The target is HypA from Desulfatibacillum aliphaticivorans, a hydrogenase maturation factor. The site spans its N-terminal helix and several strands and loops, and the binder is an antibody Fv.

Target sequence: MHEMGIALQIAEIAKSAIPKTPADLKVKAVNLRVGKLTAIVPDSLRFCFEIVAKDTPLAEAELNIEEIPIVAVCKECYTETIITDADFSCEKCKSGKLDIISGRELTVSSIEVADPEEMKQAQKKSKKEK

Starting Fv: VH: EVQLVESGGGLVQPGRSLRLSCAASGFPISILDMNWVRQAPGKGLEWVSGIKGYRGYTSYADSVQGRFTISRDNGKNSLYLQMNSLRAEDTALYFCAKEDYSGPEVGGLDVWGQGTMVTVSS VL: QSELTQPRSVSGSPGQSVTISCTGSSSNSAVLSDIHWYQQHPGKAPKLLISGNTDRPSGVPDRFSGSKSGNTASLTISGLQAEDEADYYCQSDHLLLPVKVFGTGTDVTVL

A model of the two together, with the target as the first chain:
Amino acid sequence: MHEMGIALQIAEIAKSAIPKTPADLKVKAVNLRVGKLTAIVPDSLRFCFEIVAKDTPLAEAELNIEEIPIVAVCKECYTETIITDADFSCEKCKSGKLDIISGRELTVSSIEVADPEEMKQAQKKSKKEK
Amino acid sequence: EVQLVESGGGLVQPGRSLRLSCAASGFPISILDMNWVRQAPGKGLEWVSGIKGYRGYTSYADSVQGRFTISRDNGKNSLYLQMNSLRAEDTALYFCAKEDYSGPEVGGLDVWGQGTMVTVSS
Amino acid sequence: QSELTQPRSVSGSPGQSVTISCTGSSSNSAVLSDIHWYQQHPGKAPKLLISGNTDRPSGVPDRFSGSKSGNTASLTISGLQAEDEADYYCQSDHLLLPVKVFGTGTDVTVL
Repeated sequence: MHEMGIALQIAEIAKSAIPKTPADLKVKAVNLRVGKLTAIVPDSLRFCFEIVAKDTPLAEAELNIEEIPIVAVCKECYTETIITDADFSCEKCKSGKLDIISGRELTVSSIEVADPEEMKQAQKKSKKEK
Repeated sequence: EVQLVESGGGLVQPGRSLRLSCAASGFPISILDMNWVRQAPGKGLEWVSGIKGYRGYTSYADSVQGRFTISRDNGKNSLYLQMNSLRAEDTALYFCAKEDYSGPEVGGLDVWGQGTMVTVSS
Repeated sequence: QSELTQPRSVSGSPGQSVTISCTGSSSNSAVLSDIHWYQQHPGKAPKLLISGNTDRPSGVPDRFSGSKSGNTASLTISGLQAEDEADYYCQSDHLLLPVKVFGTGTDVTVL
């Protein structure tokens, strides 16, 4: 499954990015840029990520997905157009001669780790709520 | 005619800095993805850094992260590579290259300059 | 370090076909995008030869063809000519990091 394979690789990249000191940090968020040309369904990717993140430092991490629009620049008139359907043409001059400058992104841009004090507070809160 | 011309190479000592320039003509440099690629003498191609047309996002090879900075000046239609803390292993011919994405298809690096030589030696 | 492995050299006689492989490591096979191919003659800048695994830019002879299956891309030069003697590089974008990866390079010799 395409999204499952991508989720596995996201998890590997995120785990490798965790600072080794201090030890045993947990990840609270993984930030992604996902272009609309990838045809990746964000909810499907989140579901797959939850599966592969189980029993890892990523187990409670949110997957924050910035969807990147398809932006094209006309080679004829240099007008910037946001492409929202299958019609890849310049909005001004209707030329089909375009450079697609965004929409193909699939990138782990950063991770957010829990600082040790946040981890201690979360543990105390969990016990207290029992 | 679309052209890229690199300049600013030379002989520098380790630990010093150098700034490379790439003058673009025939297209606005601000709207396309631009890259630096280097080739050590007798070696293969190594991607160094890129800057995207979309929002100017920058990226770097691990070997140069934290030492090199890619930038552009839209008024001069030029791409730059600021190289700090130079090492002997940075010795290479440095190319700038333009990406081309015709339609929804990925086009690769379609226009290259002829390169500028950087030699890092005592 | 390169994540795309090519044979160091290949050779063929005029008129024959040669194929250059470009293989991602098994650990990275799912993280690389489309493959592009470049030709580089000595002392010259690289020239884009194949984009998007299979597409020839305008001006590239149809004896150059590209394909991809799994984690291996291939460039085939059919009807080998003397001017095809050059270095050839594959290149891909890392799927999940904003970096580009070049192959190790292949020296093509025409016998």

Numbering is sequential along each chain, with no antibody scheme. Structures and binding effects are all predicted by computation, and none is measured. Each candidate is built on and compared with the template, the best design so far.

## Candidate 1

The heavy-chain P28->M + D33->M substitutions reduce predicted affinity. In the template, these CDR-H1 residues rest on target Y78 and graze target I101, respectively. The variant cannot be placed reliably, so contacts cannot show which methionine is responsible.

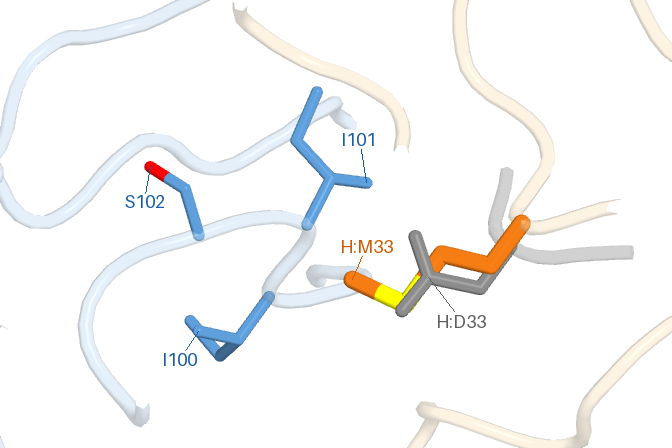
Heavy-chain D33->M, with the old side chain gray, the new one orange, and target I100, I101 and S102 blue. The close-ups each come from a single predicted structure, whose polar contacts are dashed; the text goes by what most predictions agree on, which may be fewer bonds.

## Candidate 2

Heavy-chain S102->G leaves predicted binding about flat. Removing this CDR-H3 hydroxyl costs a hydrogen bond to target K75, and heavy-chain Y101 loses its backbone bond to target I100. Neither seems essential here, and the template stays.

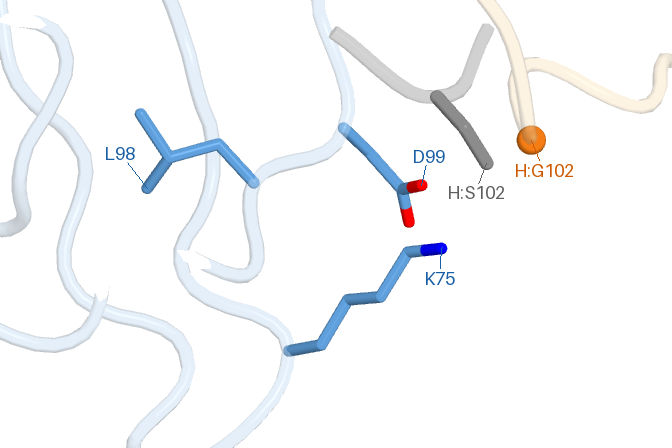
Heavy-chain S102->G with target K75, L98 and D99.

## Candidate 3

Modelled engagement by the heavy-chain V106->I variant is essentially unchanged. Both branched side chains lie against target R104, so the extra carbon apparently adds little. The change is not kept.

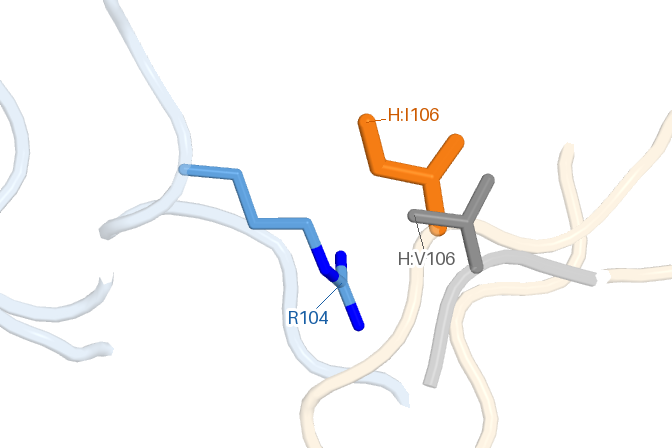
Heavy-chain V106->I beside target R104.

## Candidate 4

The heavy-chain G53->A + V106->P substitutions enhance predicted affinity, and both enter the template. In CDR-H2, alanine brushes target I101 where glycine had no steady contact, while proline takes over valine's contact with target R104.

Heavy-chain L32 leaves target D99, and heavy-chain Y101 loses its backbone bond to target I100 and its packing against R104. Both new residues restrict backbone motion, which may outweigh these losses, but neither can be credited alone.

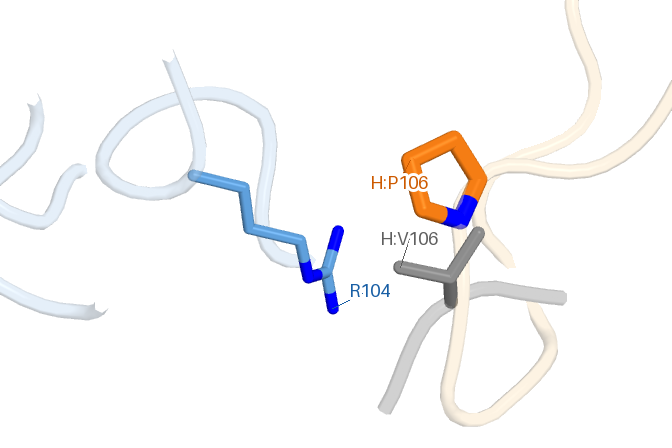
Heavy-chain V106->P beside target R104.

## Candidate 5

With heavy-chain I31->V + S102->N, computed binding is about level with the template, which stays. Valine still covers target V73 and Y78, suggesting that a smaller hydrophobe serves this patch. Asparagine gives up serine's faint contacts with target K75 and D99. Elsewhere, heavy-chain L32 returns to target D99, heavy-chain D100 brings a like charge near it, and heavy-chain P106 slips off target R104.

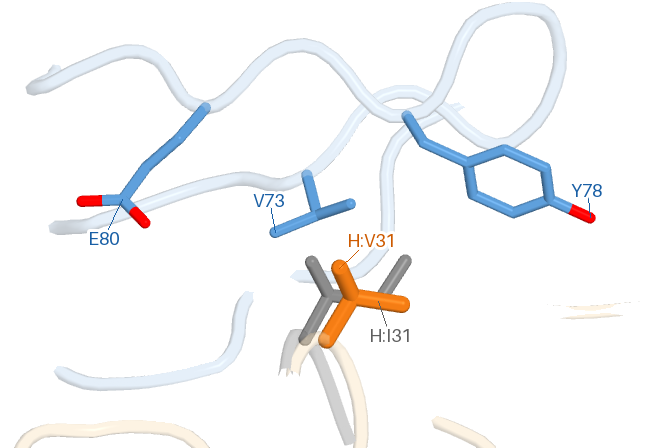
Heavy-chain I31->V with target V73, Y78 and E80.

## Candidate 6

Predicted engagement by the heavy-chain P28->L + light-chain H94->W variant wanes. The proline sits against target Y78 and the histidine skims target I13, but neither larger replacement finds a steady partner. Heavy-chain A53 settles onto target I101, apparently too little compensation, and the pair is dropped.

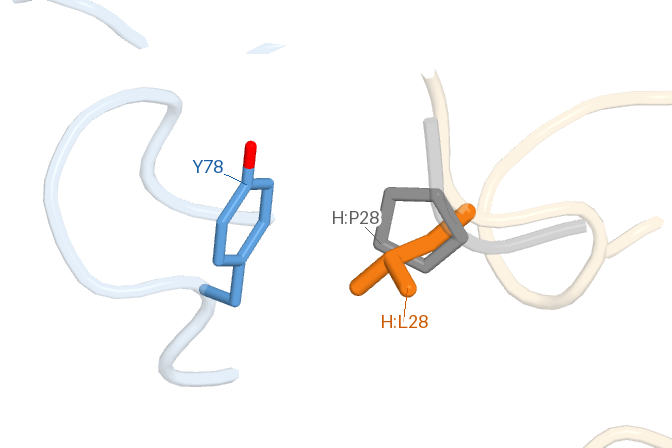
Heavy-chain P28->L near target Y78, with the old binder overlaid on the new pose.

## Candidate 7

The light-chain L96->W + P98->L substitutions reduce predicted affinity and are discarded. In CDR-L3, L96 nestles against target Q9, I13 and L106 and pairs its backbone with V108. Tryptophan keeps these contacts, reaches target I6 and I10, and adds hydrogen bonds to Q9 and the L106 backbone. The new leucine, like the proline, meets target T107.

The contacts do not explain the decline. Crowding or lost proline rigidity could contribute.

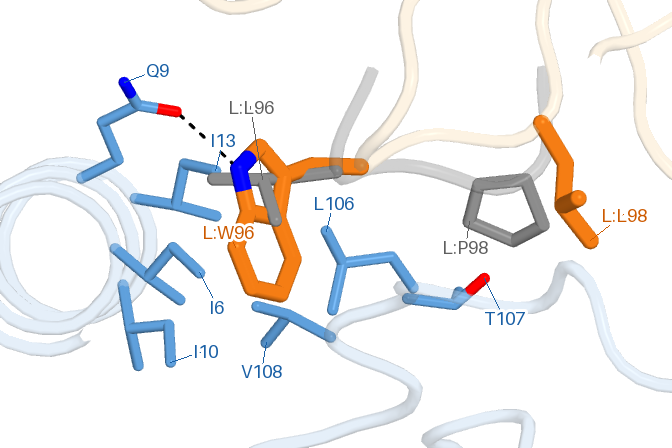
Light-chain L96->W + P98->L with target I6, Q9, I10, I13 and L106 to V108.

## Candidate 8

Heavy-chain Y54->H + light-chain L96->S sends predicted binding far below the template. The tyrosine covers target I68, P69, V71 and S102, and the leucine bridges the target's helix and strand. The variant has no dependable pose. Smaller, more polar residues plausibly weaken both largely hydrophobic patches, though their effects cannot be separated.

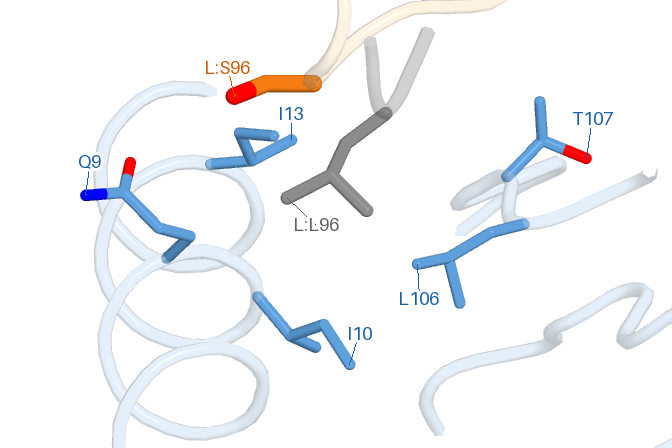
Light-chain L96->S, overlaid on the template's pose, with target Q9, I10, I13, L106 and T107.

## Candidate 9

Modelled engagement by the heavy-chain P106->M + light-chain L96->V variant falls sharply, so the template stands. The proline contacts target R104 and the leucine target Q9, I13 and L106, but the variant's placement is uncertain. Valine may be too short to span leucine's patch, although methionine could share the blame.

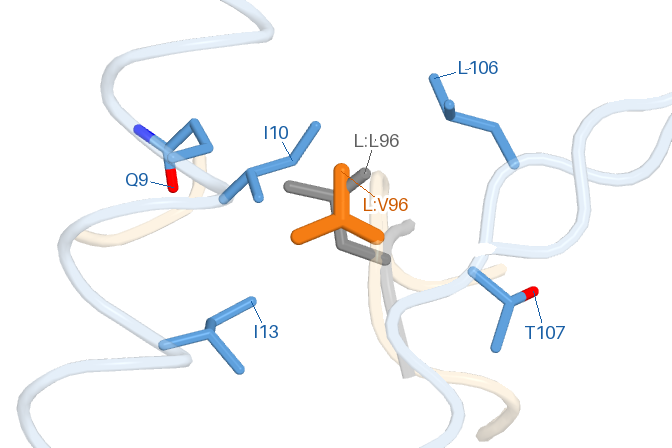
Light-chain L96->V with target Q9, I10, I13, L106 and T107.

## Candidate 10

The heavy-chain Y101->L substitution greatly enhances predicted affinity and joins the template. Tyrosine lies against target D99 and I101. Leucine keeps the D99 contact, while its backbone hydrogen-bonds to the target I100 backbone and to R104.

Heavy-chain G103 also bonds to target R104, heavy-chain A53 meets target I101, and light-chain S27 bonds to target Q9. In exchange, heavy-chain Y54 loses target P69 and V71, and heavy-chain Y57 its bond to target E66. The smaller side chain probably lets CDR-H3 seat its backbone better.

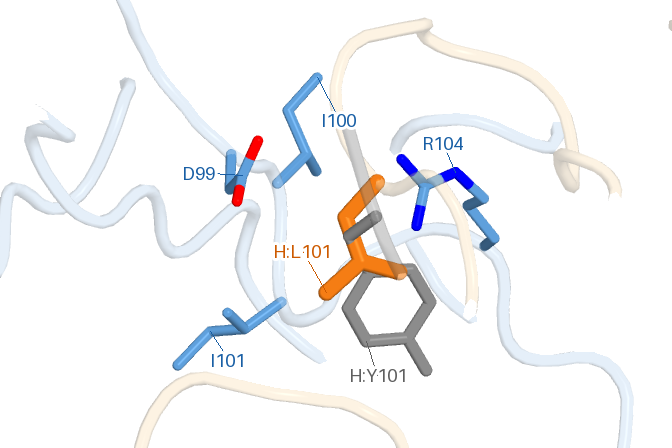
Heavy-chain Y101->L with target D99, I100, I101 and R104.

## Candidate 11

With heavy-chain P28->E + S102->A, computed binding is down, and neither change is kept. Glutamate still meets target Y78, and alanine, like serine, only skims target L98 and D99. Farther away, light-chain A30 and V31 lose contact with target G5 and Q9, and light-chain L96 loses a backbone bond to target L106. This suggests a shift of the whole Fv.

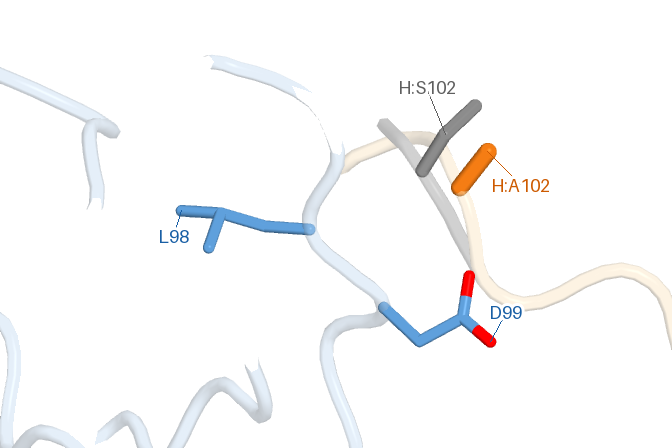
Heavy-chain S102->A with target L98 and D99.

## Candidate 12

Predicted engagement by the heavy-chain Y54->Q variant drops steeply, and tyrosine stays. Both residues touch target S102, but only tyrosine also reaches I68. A flexible polar amide seems a poor substitute for a broad ring on this hydrophobic surface.

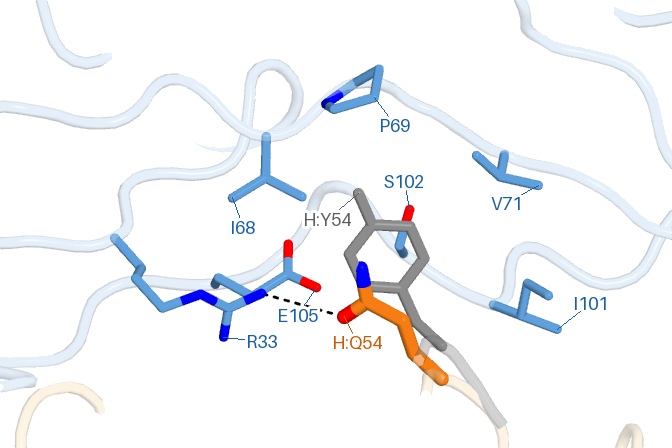
Heavy-chain Y54->Q amid target residues including I68, V71, I101 and S102.

## Candidate 13

The heavy-chain P106->S substitution is roughly neutral for predicted affinity and is not adopted. Serine only grazes target R104, where proline lies snugly, and light-chain A30 leaves target G5. Close packing from this heavy-chain position appears dispensable.

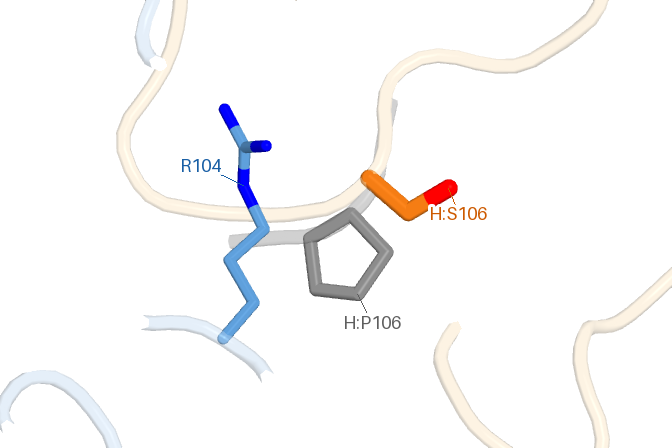
Heavy-chain P106->S beside target R104.

## Candidate 14

Heavy-chain P106->V + light-chain P98->D moves predicted binding up, giving a new template. Valine, the starting residue, maintains the contact with target R104. Aspartate touches target T107 less than proline does, but light-chain L95 now rests on target L106 and bonds through its backbone to T107. Heavy-chain Y54 also gains target I101.

Removing the light-chain proline may let CDR-L3 fit the strand better, though neither change is tested alone.

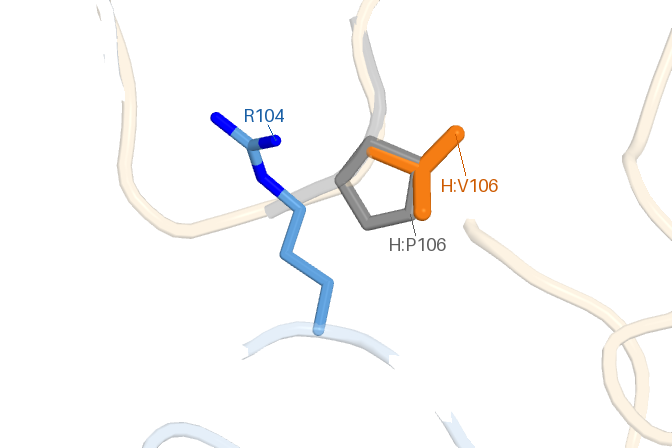
Heavy-chain P106->V beside target R104.

## Candidate 15

Modelled engagement by the heavy-chain G103->I + light-chain D98->N variant weakens, and the template is retained. Glycine's backbone bonds to target R104, whereas isoleucine contacts target F88, L98 and I100 and pairs with the L98 backbone. Heavy-chain L101 and P104 also lose their bonds to target R104, and P104 leaves target L37. Asparagine, like aspartate, hardly meets target T107.

The disrupted bonds around the arginine are a likely cause, but the lost charge may matter too.

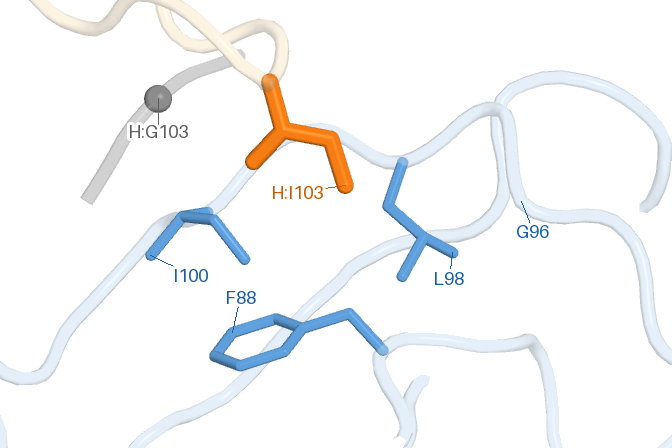
Heavy-chain G103->I with target F88, G96, L98 and I100.

## The resulting design

Candidate 14 is the best overall, with predicted binding far better than the start. It carries heavy-chain G53->A + Y101->L and light-chain P98->D.

Final Fv: VH: EVQLVESGGGLVQPGRSLRLSCAASGFPISILDMNWVRQAPGKGLEWVSGIKAYRGYTSYADSVQGRFTISRDNGKNSLYLQMNSLRAEDTALYFCAKEDLSGPEVGGLDVWGQGTMVTVSS VL: QSELTQPRSVSGSPGQSVTISCTGSSSNSAVLSDIHWYQQHPGKAPKLLISGNTDRPSGVPDRFSGSKSGNTASLTISGLQAEDEADYYCQSDHLLLDVKVFGTGTDVTVL

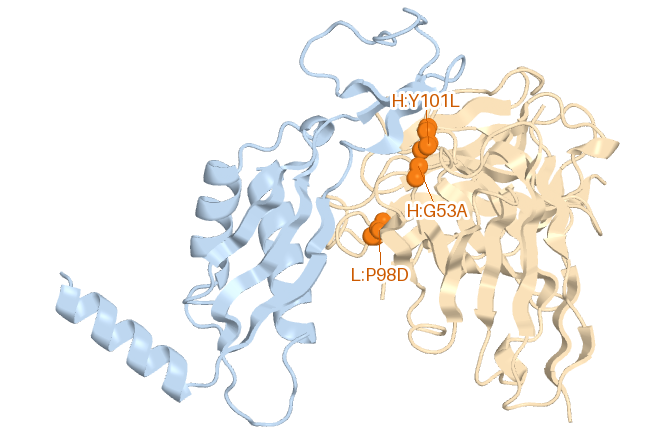
The whole complex, with the target pale blue, the binder pale orange and side chains that differ from the start as orange spheres.

## What HypA wants from a binder

The predictions favor a CDR-H3 whose backbone bonds to target I100 and R104, with leucine rather than tyrosine at heavy-chain 101 and probably glycine at 103. They also favor two hydrophobic anchors: tyrosine at heavy-chain 54 against target I68 and, on evidence from paired changes only, leucine at light-chain 96 between the target's helix and strand. Alanine at heavy-chain 53 and aspartate at light-chain 98 each belong to a favorable pair, while heavy-chain 31, 102 and 106 tolerate modest variation.

The predictions argue against smaller or more polar residues at either anchor, and against replacing heavy-chain P28, since every pair that does so fares worse. They also discourage adding bulk merely to gain contacts, especially at the expense of the hydrogen bonds around target R104.